Engineer: A target tyrosine sits amid the site, contacted by two of the binder's helices. The target is a MarR family transcriptional regulator from Hyphomicrobiales, and the starting design is a 64-residue minibinder.

Target: MSIEDAPLELTEQQAEFLLGFYYKTERLVQSSAAIAIVTAIARETVLGGACRISHKEFGRRTGACRRSIDTAIKTAKRAGLIDRIGTTDGGVAIYRACLDSERAAHGLA

Starting design: DDDDDDVEALLPLLLSIAKRKKSQRIIAKIAYIKYKIYMELKREGKGKEIRKKILKYFSAIINL

In silico complex, binder last:
């Protein structure tokens, strides 16, 4: 119907993760731009293991300024929704979405 | 019976809005409703078919 990127094909495990992630995001993040950024990170994590979307690209997608994007990411990190796991050779931050699940044998946040 | 018209009655309206606006905020509100039901059933080891339908429903709306 509408013109967009390739549609998502999700396994049950992927859908369960995203369902829980969207639930936590709705409770912990207030702005529409922040929700769009954080859920995009989650979808990229599920499909490719990590999110390499630049802050500039987040700005184009949401219309949010750099400060608002930085705030959204900081809030999501503080809430335990995402982690920064690296940087590309071109200087783009790499994020991974994590659900704050209780790991019985490990103290990860 | 007393709780049969709670959040379930709002879901068709929210889905209609989400399809029209492609809003991640509205999809997140739907996830809020569905996830509570999903996890309650999962914790009790019940409702395997209902849980699968919830996941299929959510997968479909994410692709909007």
């Amino acid at each position: 119907m509408s013109i967009e990127d390739a549609p998502l094909e999700l396994t049950e495990q992927q859908a369960e993760f995203l369902l829980g992630f969207y639930y936590k995001t709705e409770r912990l993040v207030q702005s529409s731009a922040a929700i769009a950024i954080v859920t995009a990170i989650a979808r990229e994590t599920v499909l490719g293991g990590a999110c390499r979307i630049s802050h500039k690209e987040f700005g184009r997608r949401t219309g949010a300024c750099r400060r608002s994007i930085d705030t959204a990411i900081k809030t999501a990190k503080r809430a335990g929704l995402i982690d920064r796991i690296g940087t590309t050779d071109g200087g783009v931050a790499i994020y991974r979405a994590c659900l704050d699940s209780e790991r019985a044998a490990h103290g990860l946040a | 019976d007393d709780d049969d018209d709670d959040v379930e009655a709002l879901l068709p309206l929210l889905l209609s809005i989400a399809k029209r606006k492609k809003s991640q905020r509205i999809i997140a509100k739907i996830a809020y409703i569905k996830y509570k039901i999903y996890m309650e059933l999962k914790r009790e080891g019940k409702g395997k078919e209902i849980r699968k339908k919830i996941l299929k429903y959510f997968s479909a709306i994410i692709n909007l």

Analyst: That is the target's Tyr22, which meets binder helices 2 and 3. All structures and binding changes here are computed predictions, not observations.

Engineer: What does p.Ala28Lys + p.Leu64Ile do to the binder? Ala28, in helix 2, rests against target Glu26, while Leu64, at the tip, has no lasting contact.

Analyst: The design comes out far behind the start in the prediction, with no reliable binding pose. Lysine might be expected to pair with Glu26, but the mutations' separate effects are unknown.

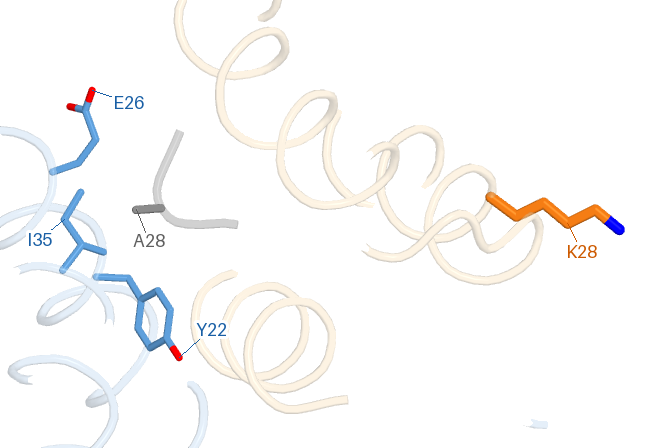
Binder p.Ala28Lys overlaid on the earlier pose near target Tyr22, Glu26 and Ile35, with the old side chain gray, the new one orange and target residues blue. Only one of the repeated predictions is pictured each time, with dashes for its possible hydrogen bonds; some don't hold up in repeat predictions, and the text doesn't count them.

Engineer: And p.Gln24Leu? In helix 2, Gln24 hydrogen-bonds to target Tyr22, Thr39 and Arg43 and touches Ala36.

Analyst: It is predicted to be very harmful, leaving the binder's placement uncertain. Leucine cannot make those hydrogen bonds, which this design may depend on.

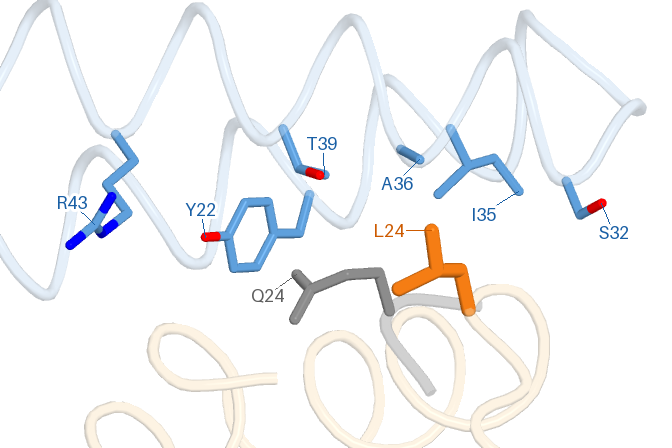
Binder p.Gln24Leu with target Tyr22, Ala36, Thr39 and Arg43.

Engineer: How about p.Leu55His + p.Phe58Val in helix 3? Leu55 lies against target Glu12, Ala15 and Glu16, and Phe58 against Leu18, Leu19 and Tyr22.

Analyst: That gives a much poorer predicted binder, without a clear pose. A more polar residue and a smaller one probably weaken the helix's hydrophobic face.

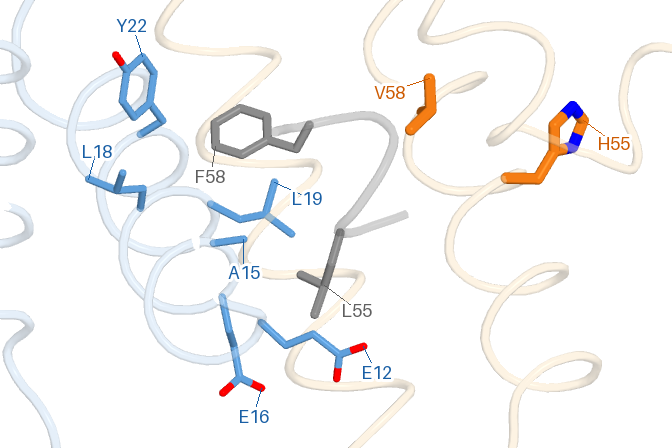
Binder p.Leu55His + p.Phe58Val overlaid on the earlier pose near target Ala15, Leu18 and Leu19.

Engineer: What about p.Ile54Glu? Ile54, also in helix 3, only grazes target Leu19.

Analyst: The design falls far behind in the prediction and has no dependable pose. So slight a contact hardly explains that, though a charge here might disturb the binder's own packing.

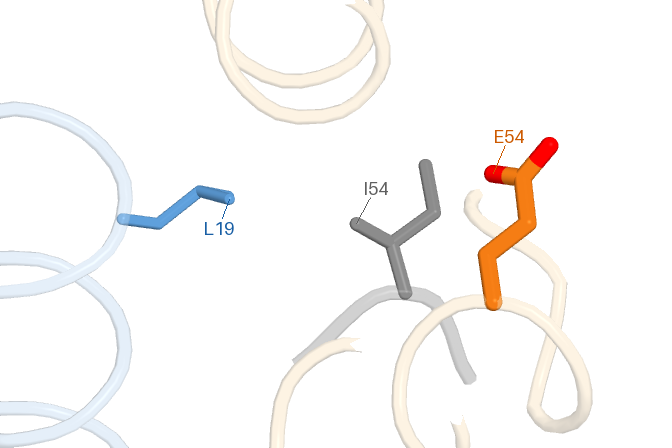
Binder p.Ile54Glu overlaid on the earlier pose near target Leu19.

Engineer: Take p.Arg25Phe + p.Leu55Ser. Arg25, in helix 2, hydrogen-bonds to target Ser32 and the Gln30 backbone and leans on Ile35. Leu55 covers target Ala15 and its neighbours.

Analyst: Together they are predicted to be very harmful, and no convincing complex forms. Phenylalanine lacks arginine's hydrogen-bond donors and serine offers little hydrophobic surface, so either could be responsible.

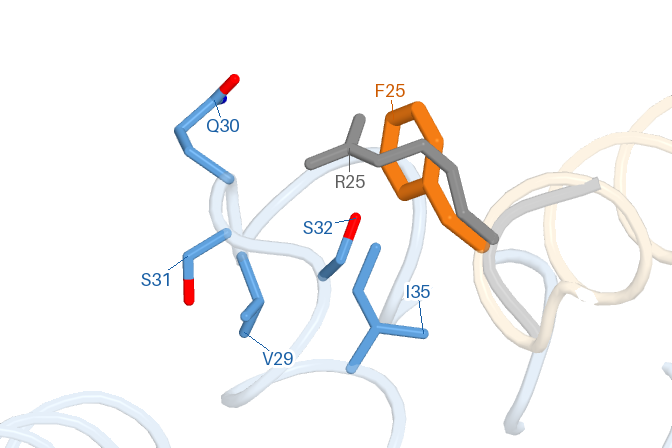
Binder p.Arg25Phe overlaid on the earlier pose near target Gln30, Ser32 and Ile35.

Engineer: And p.Phe58Leu + p.Ile62Phe? Both original helix 3 residues touch target Leu18 and Tyr22, with Phe58 also reaching Leu19.

Analyst: The prediction puts this far behind, with its docking unresolved. Both positions stay hydrophobic, which suggests that shape matters too.

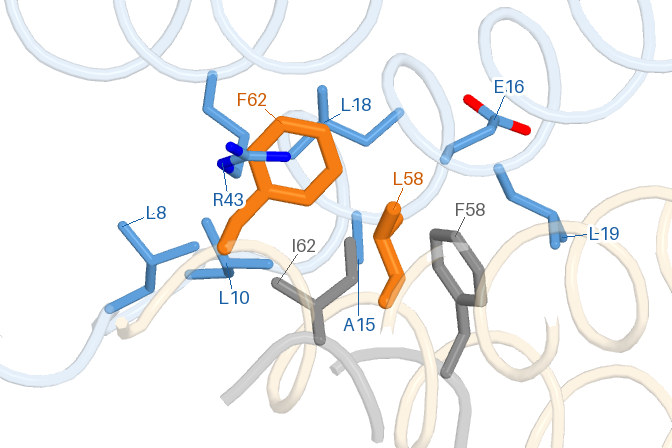
Binder p.Phe58Leu + p.Ile62Phe overlaid on the earlier pose near target Leu10, Leu18 and Leu19.

Engineer: What of p.Arg25Glu + p.Lys36Arg? Arg25 bonds to target Gln30 and Ser32, and the binder's Lys36, in helix 2, rests on target Tyr23.

Analyst: It is a far poorer predicted binder, lacking a trustworthy pose. Glutamate reverses the charge and cannot donate those bonds, making it the likelier culprit, though it is not isolated.

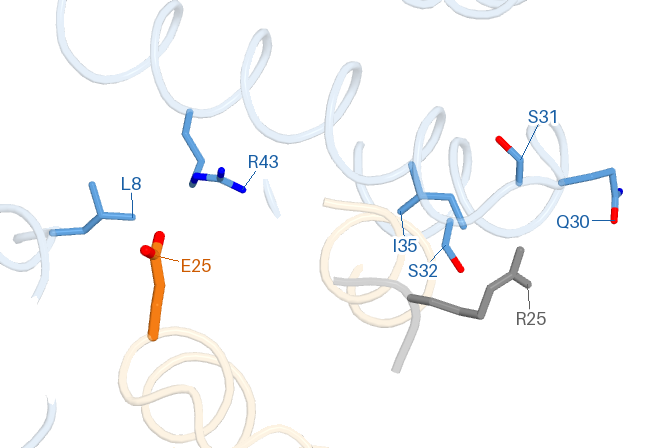
Binder p.Arg25Glu overlaid on the earlier pose near target Gln30, Ser32 and Ile35.

Engineer: How does p.Ala28His fare, replacing the methyl group beside target Glu26?

Analyst: It comes out far behind in the prediction, with no settled pose. A rigid, polar ring may fit this space badly.

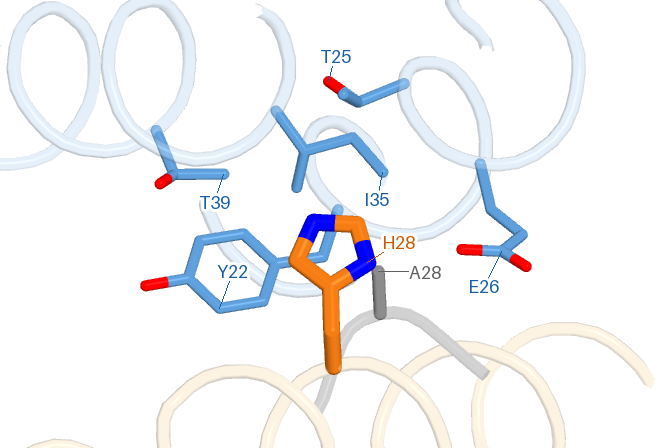
Binder p.Ala28His with target Tyr22, Thr25, Glu26 and Ile35.

Engineer: And p.Leu55Glu + p.Asn63Ser? Leu55 touches target Glu12, Ala15 and Glu16. Asn63, ending helix 3, contacts target Leu8 and hydrogen-bonds to its backbone.

Analyst: The pair is predicted to be very harmful, and the pose becomes doubtful. The two target glutamates plausibly repel a third, and serine may be too short to reach Leu8.

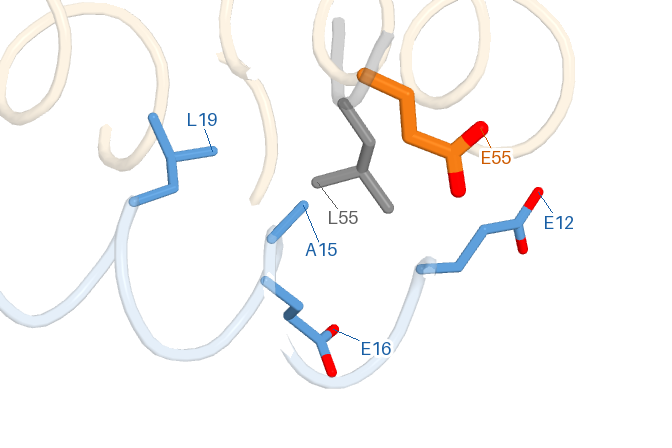
Binder p.Leu55Glu overlaid on the earlier pose near target Glu12, Ala15 and Glu16.

Engineer: What happens with p.Ala28Leu, at the alanine touching target Glu26?

Analyst: It comes out ahead in the prediction and becomes the best design so far. Leu28 contacts target Tyr22, Thr25, Glu26 and Ile35, apparently filling a partly hydrophobic hollow that alanine leaves open and that may suit lysine and histidine poorly. Elsewhere, binder Ile62 picks up target Leu10, and binder Gln24 loses its bond to Tyr22.

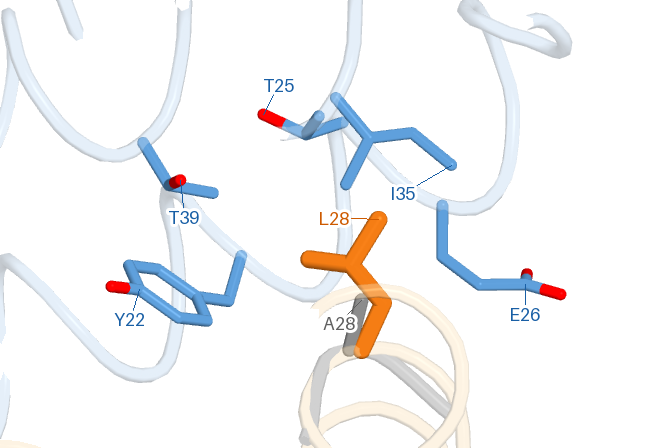
Binder p.Ala28Leu with target Tyr22, Thr25, Glu26 and Ile35.

Engineer: With Leu28 carried forward, what does p.Gln24Leu do? Gln24 now hydrogen-bonds just to target Thr39.

Analyst: The design is a much poorer predicted binder than the best so far, with no reliable pose. Leucine alone seemingly fails to compensate for the lost polar contact.

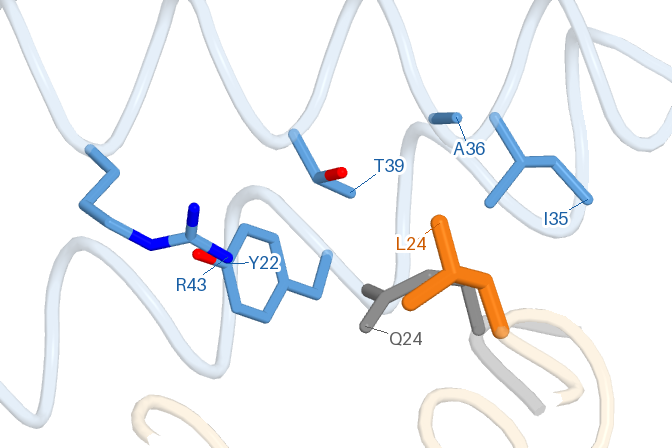
Binder p.Gln24Leu with target Ile35, Ala36 and Thr39.

Engineer: And p.Tyr35Phe + p.Phe58Tyr? Binder Tyr35, in helix 2, covers target Leu19, Gly20 and Tyr23, while Phe58 meets Leu18, Leu19 and Tyr22.

Analyst: This lands far behind in the prediction, its placement uncertain. One ring loses a hydroxyl and the other gains one. Burying the new hydroxyl against leucines could be costly, but either change may contribute.

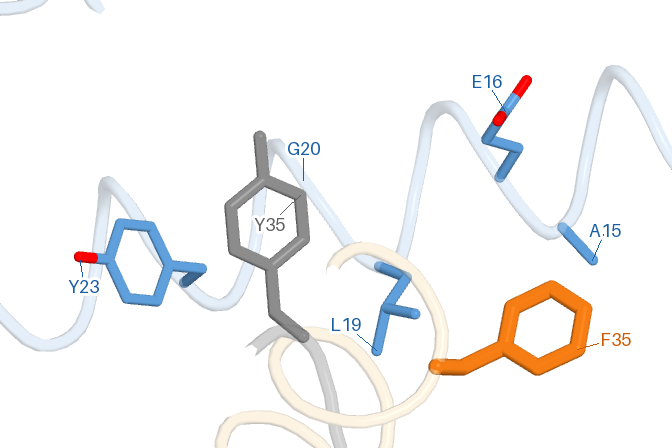
Binder p.Tyr35Phe overlaid on the earlier pose near target Leu19, Gly20 and Tyr23.

Engineer: What about p.Tyr32Arg? Here Tyr32, in helix 2, lies against target Tyr23.

Analyst: It is predicted to be harmful. Arg32 still touches Tyr23 and adds a salt bridge to target Glu26, while binder Gln24 regains its bond to Tyr22 and binder Lys36 touches Tyr23. Those gains don't explain the decline, but perhaps an exposed salt bridge is worth less than aromatic packing.

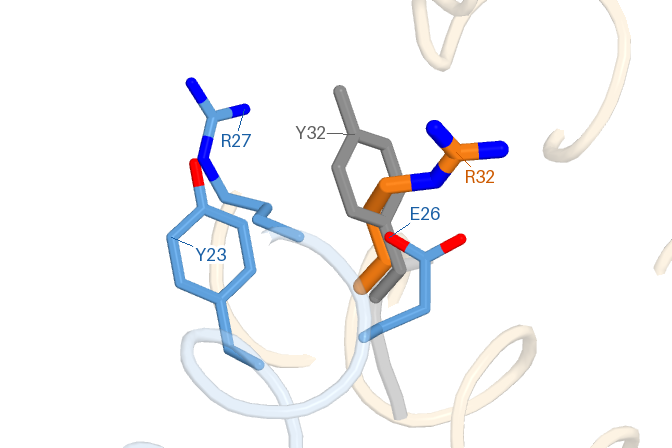
Binder p.Tyr32Arg with target Tyr23, Glu26 and Arg27.

Engineer: Consider p.Arg25Lys + p.Asn63Val. Arg25 still engages target Gln30, Ser32 and Ile35, while Asn63 now only brushes target Leu8.

Analyst: The result is a far poorer predicted binder with no clear pose. Lysine keeps the charge but may not reproduce arginine's forked hydrogen bonding. Valine could also unsettle the helix end.

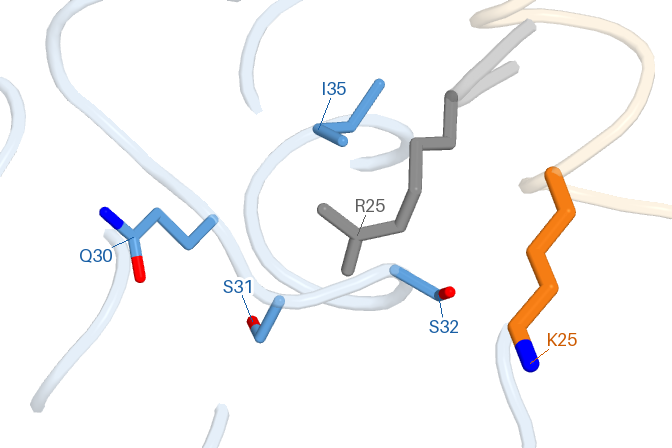
Binder p.Arg25Lys with target Gln30, Ser32 and Ile35.

Engineer: And p.Asp6Ala, in helix 1, where Asp6 has no persistent target contact?

Analyst: It is predicted to be harmless, scarcely differing from the best design so far, and is not kept. Ala6 makes no lasting contact either, which probably explains it, although binder Lys36 gains one with target Tyr23.

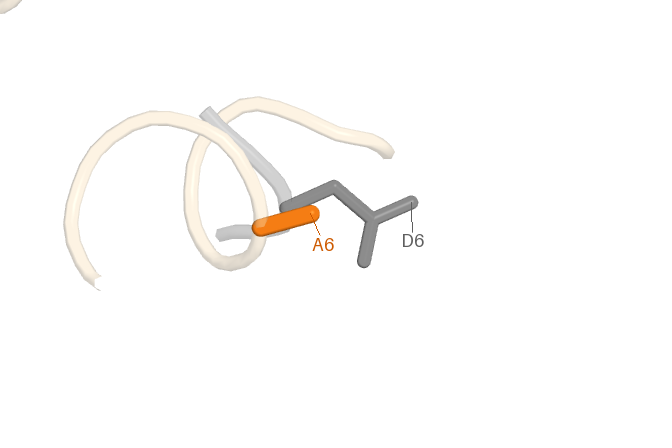
Binder p.Asp6Ala, with no target residue near enough to draw.

Engineer: How about p.Arg25Gln + p.Lys42Glu? Arg25 bonds to target Gln30 and Ser32, and Lys42, in helix 2, forms a salt bridge with target Glu16.

Analyst: The prediction leaves it far behind, without a credible pose. Glutamine is shorter than arginine, and Glu42 would face a like charge, so both ends of the helix may lose their hold.

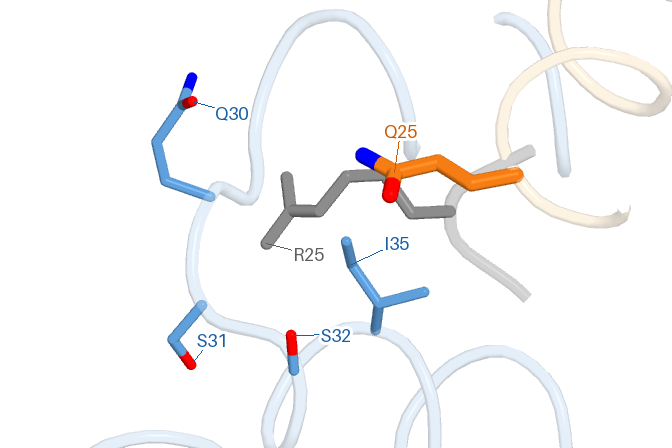
Binder p.Arg25Gln overlaid on the earlier pose near target Gln30, Ser32 and Ile35.

Engineer: What does p.Gln24Leu + p.Lys34Leu do? Gln24 bonds to target Thr39, and Lys34, in helix 2, rests on target Leu19.

Analyst: This is a better predicted binder and becomes the best design so far. Leu24 nestles against target Ile35 and Ala36, Leu34 only skims Leu19, and binder Ile62 loses target Leu10. Since p.Gln24Leu alone is predicted to be very harmful on the same background, p.Lys34Leu makes the difference. Its contacts don't show why, though it may steady the binder's fold. It never appears alone, so whether Leu24 adds anything is unknown.

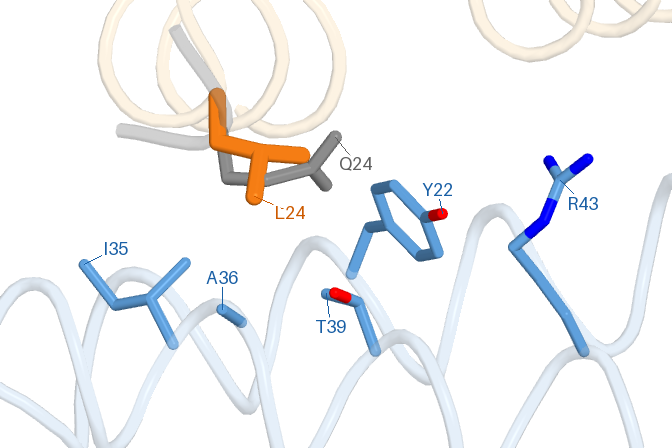
Binder p.Gln24Leu with target Ile35, Ala36 and Thr39.

Engineer: On that design, what of p.Lys52Val + p.Phe58Arg? In helix 3, Lys52 touches target Glu12, and Phe58 sits on Leu18, Leu19 and Tyr22.

Analyst: They are predicted to be very harmful, with no dependable pose. Arginine probably suits that hydrophobic patch badly, and valine removes a positive charge near Glu12.

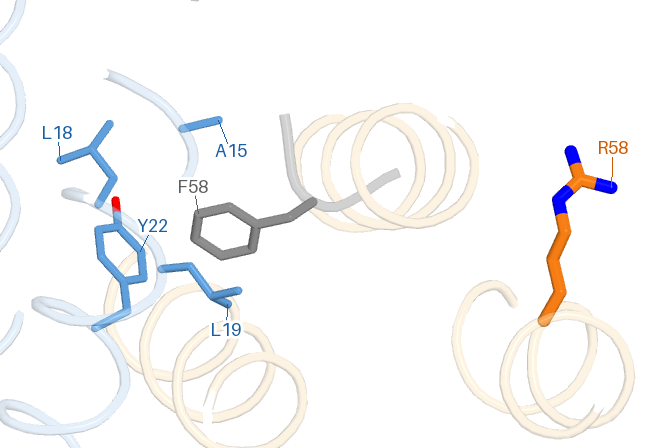
Binder p.Phe58Arg overlaid on the earlier pose near target Leu18, Leu19 and Tyr22.

Engineer: Which design is best overall?

Analyst: The one carrying p.Gln24Leu + p.Ala28Leu + p.Lys34Leu. It comes out far ahead of the start in the prediction, with a confidently modelled interface.

Final design: DDDDDDVEALLPLLLSIAKRKKSLRIILKIAYILYKIYMELKREGKGKEIRKKILKYFSAIINL

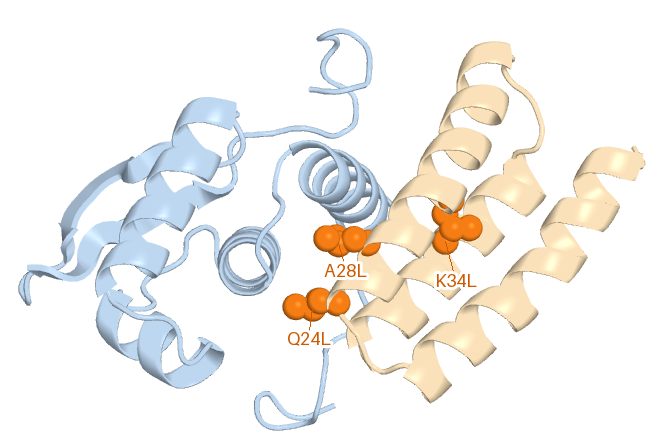
The final complex, with the target pale blue, the binder pale orange and side chains that differ from the start as orange spheres.

Engineer: So what does this target want from a binder?

Analyst: The predictions favor hydrophobic cover around the target's Leu18, Leu19, Tyr22 and Tyr23, supplied by binder Ile27, Ala31, Tyr32, Tyr35, Phe58 and Ile62, with Leu55 over target Ala15. They favor leucine at binder position 28, reaching target Ile35, and accept leucine at 24 only alongside Leu34.

Around that core, they favor keeping binder Arg25 for target Gln30 and Ser32, Tyr38 and Lys42 for Glu16, and Lys52 beside Glu12. Every design changing Arg25, Leu55 or Phe58 falls far behind in the prediction, though always with a second mutation.

They disfavor histidine at binder position 28, glutamate at 54 and arginine at 32. Less certainly, because the evidence comes from pairs, they disfavor acids facing the target's Glu12 and Glu16, and polar groups on its leucine patch.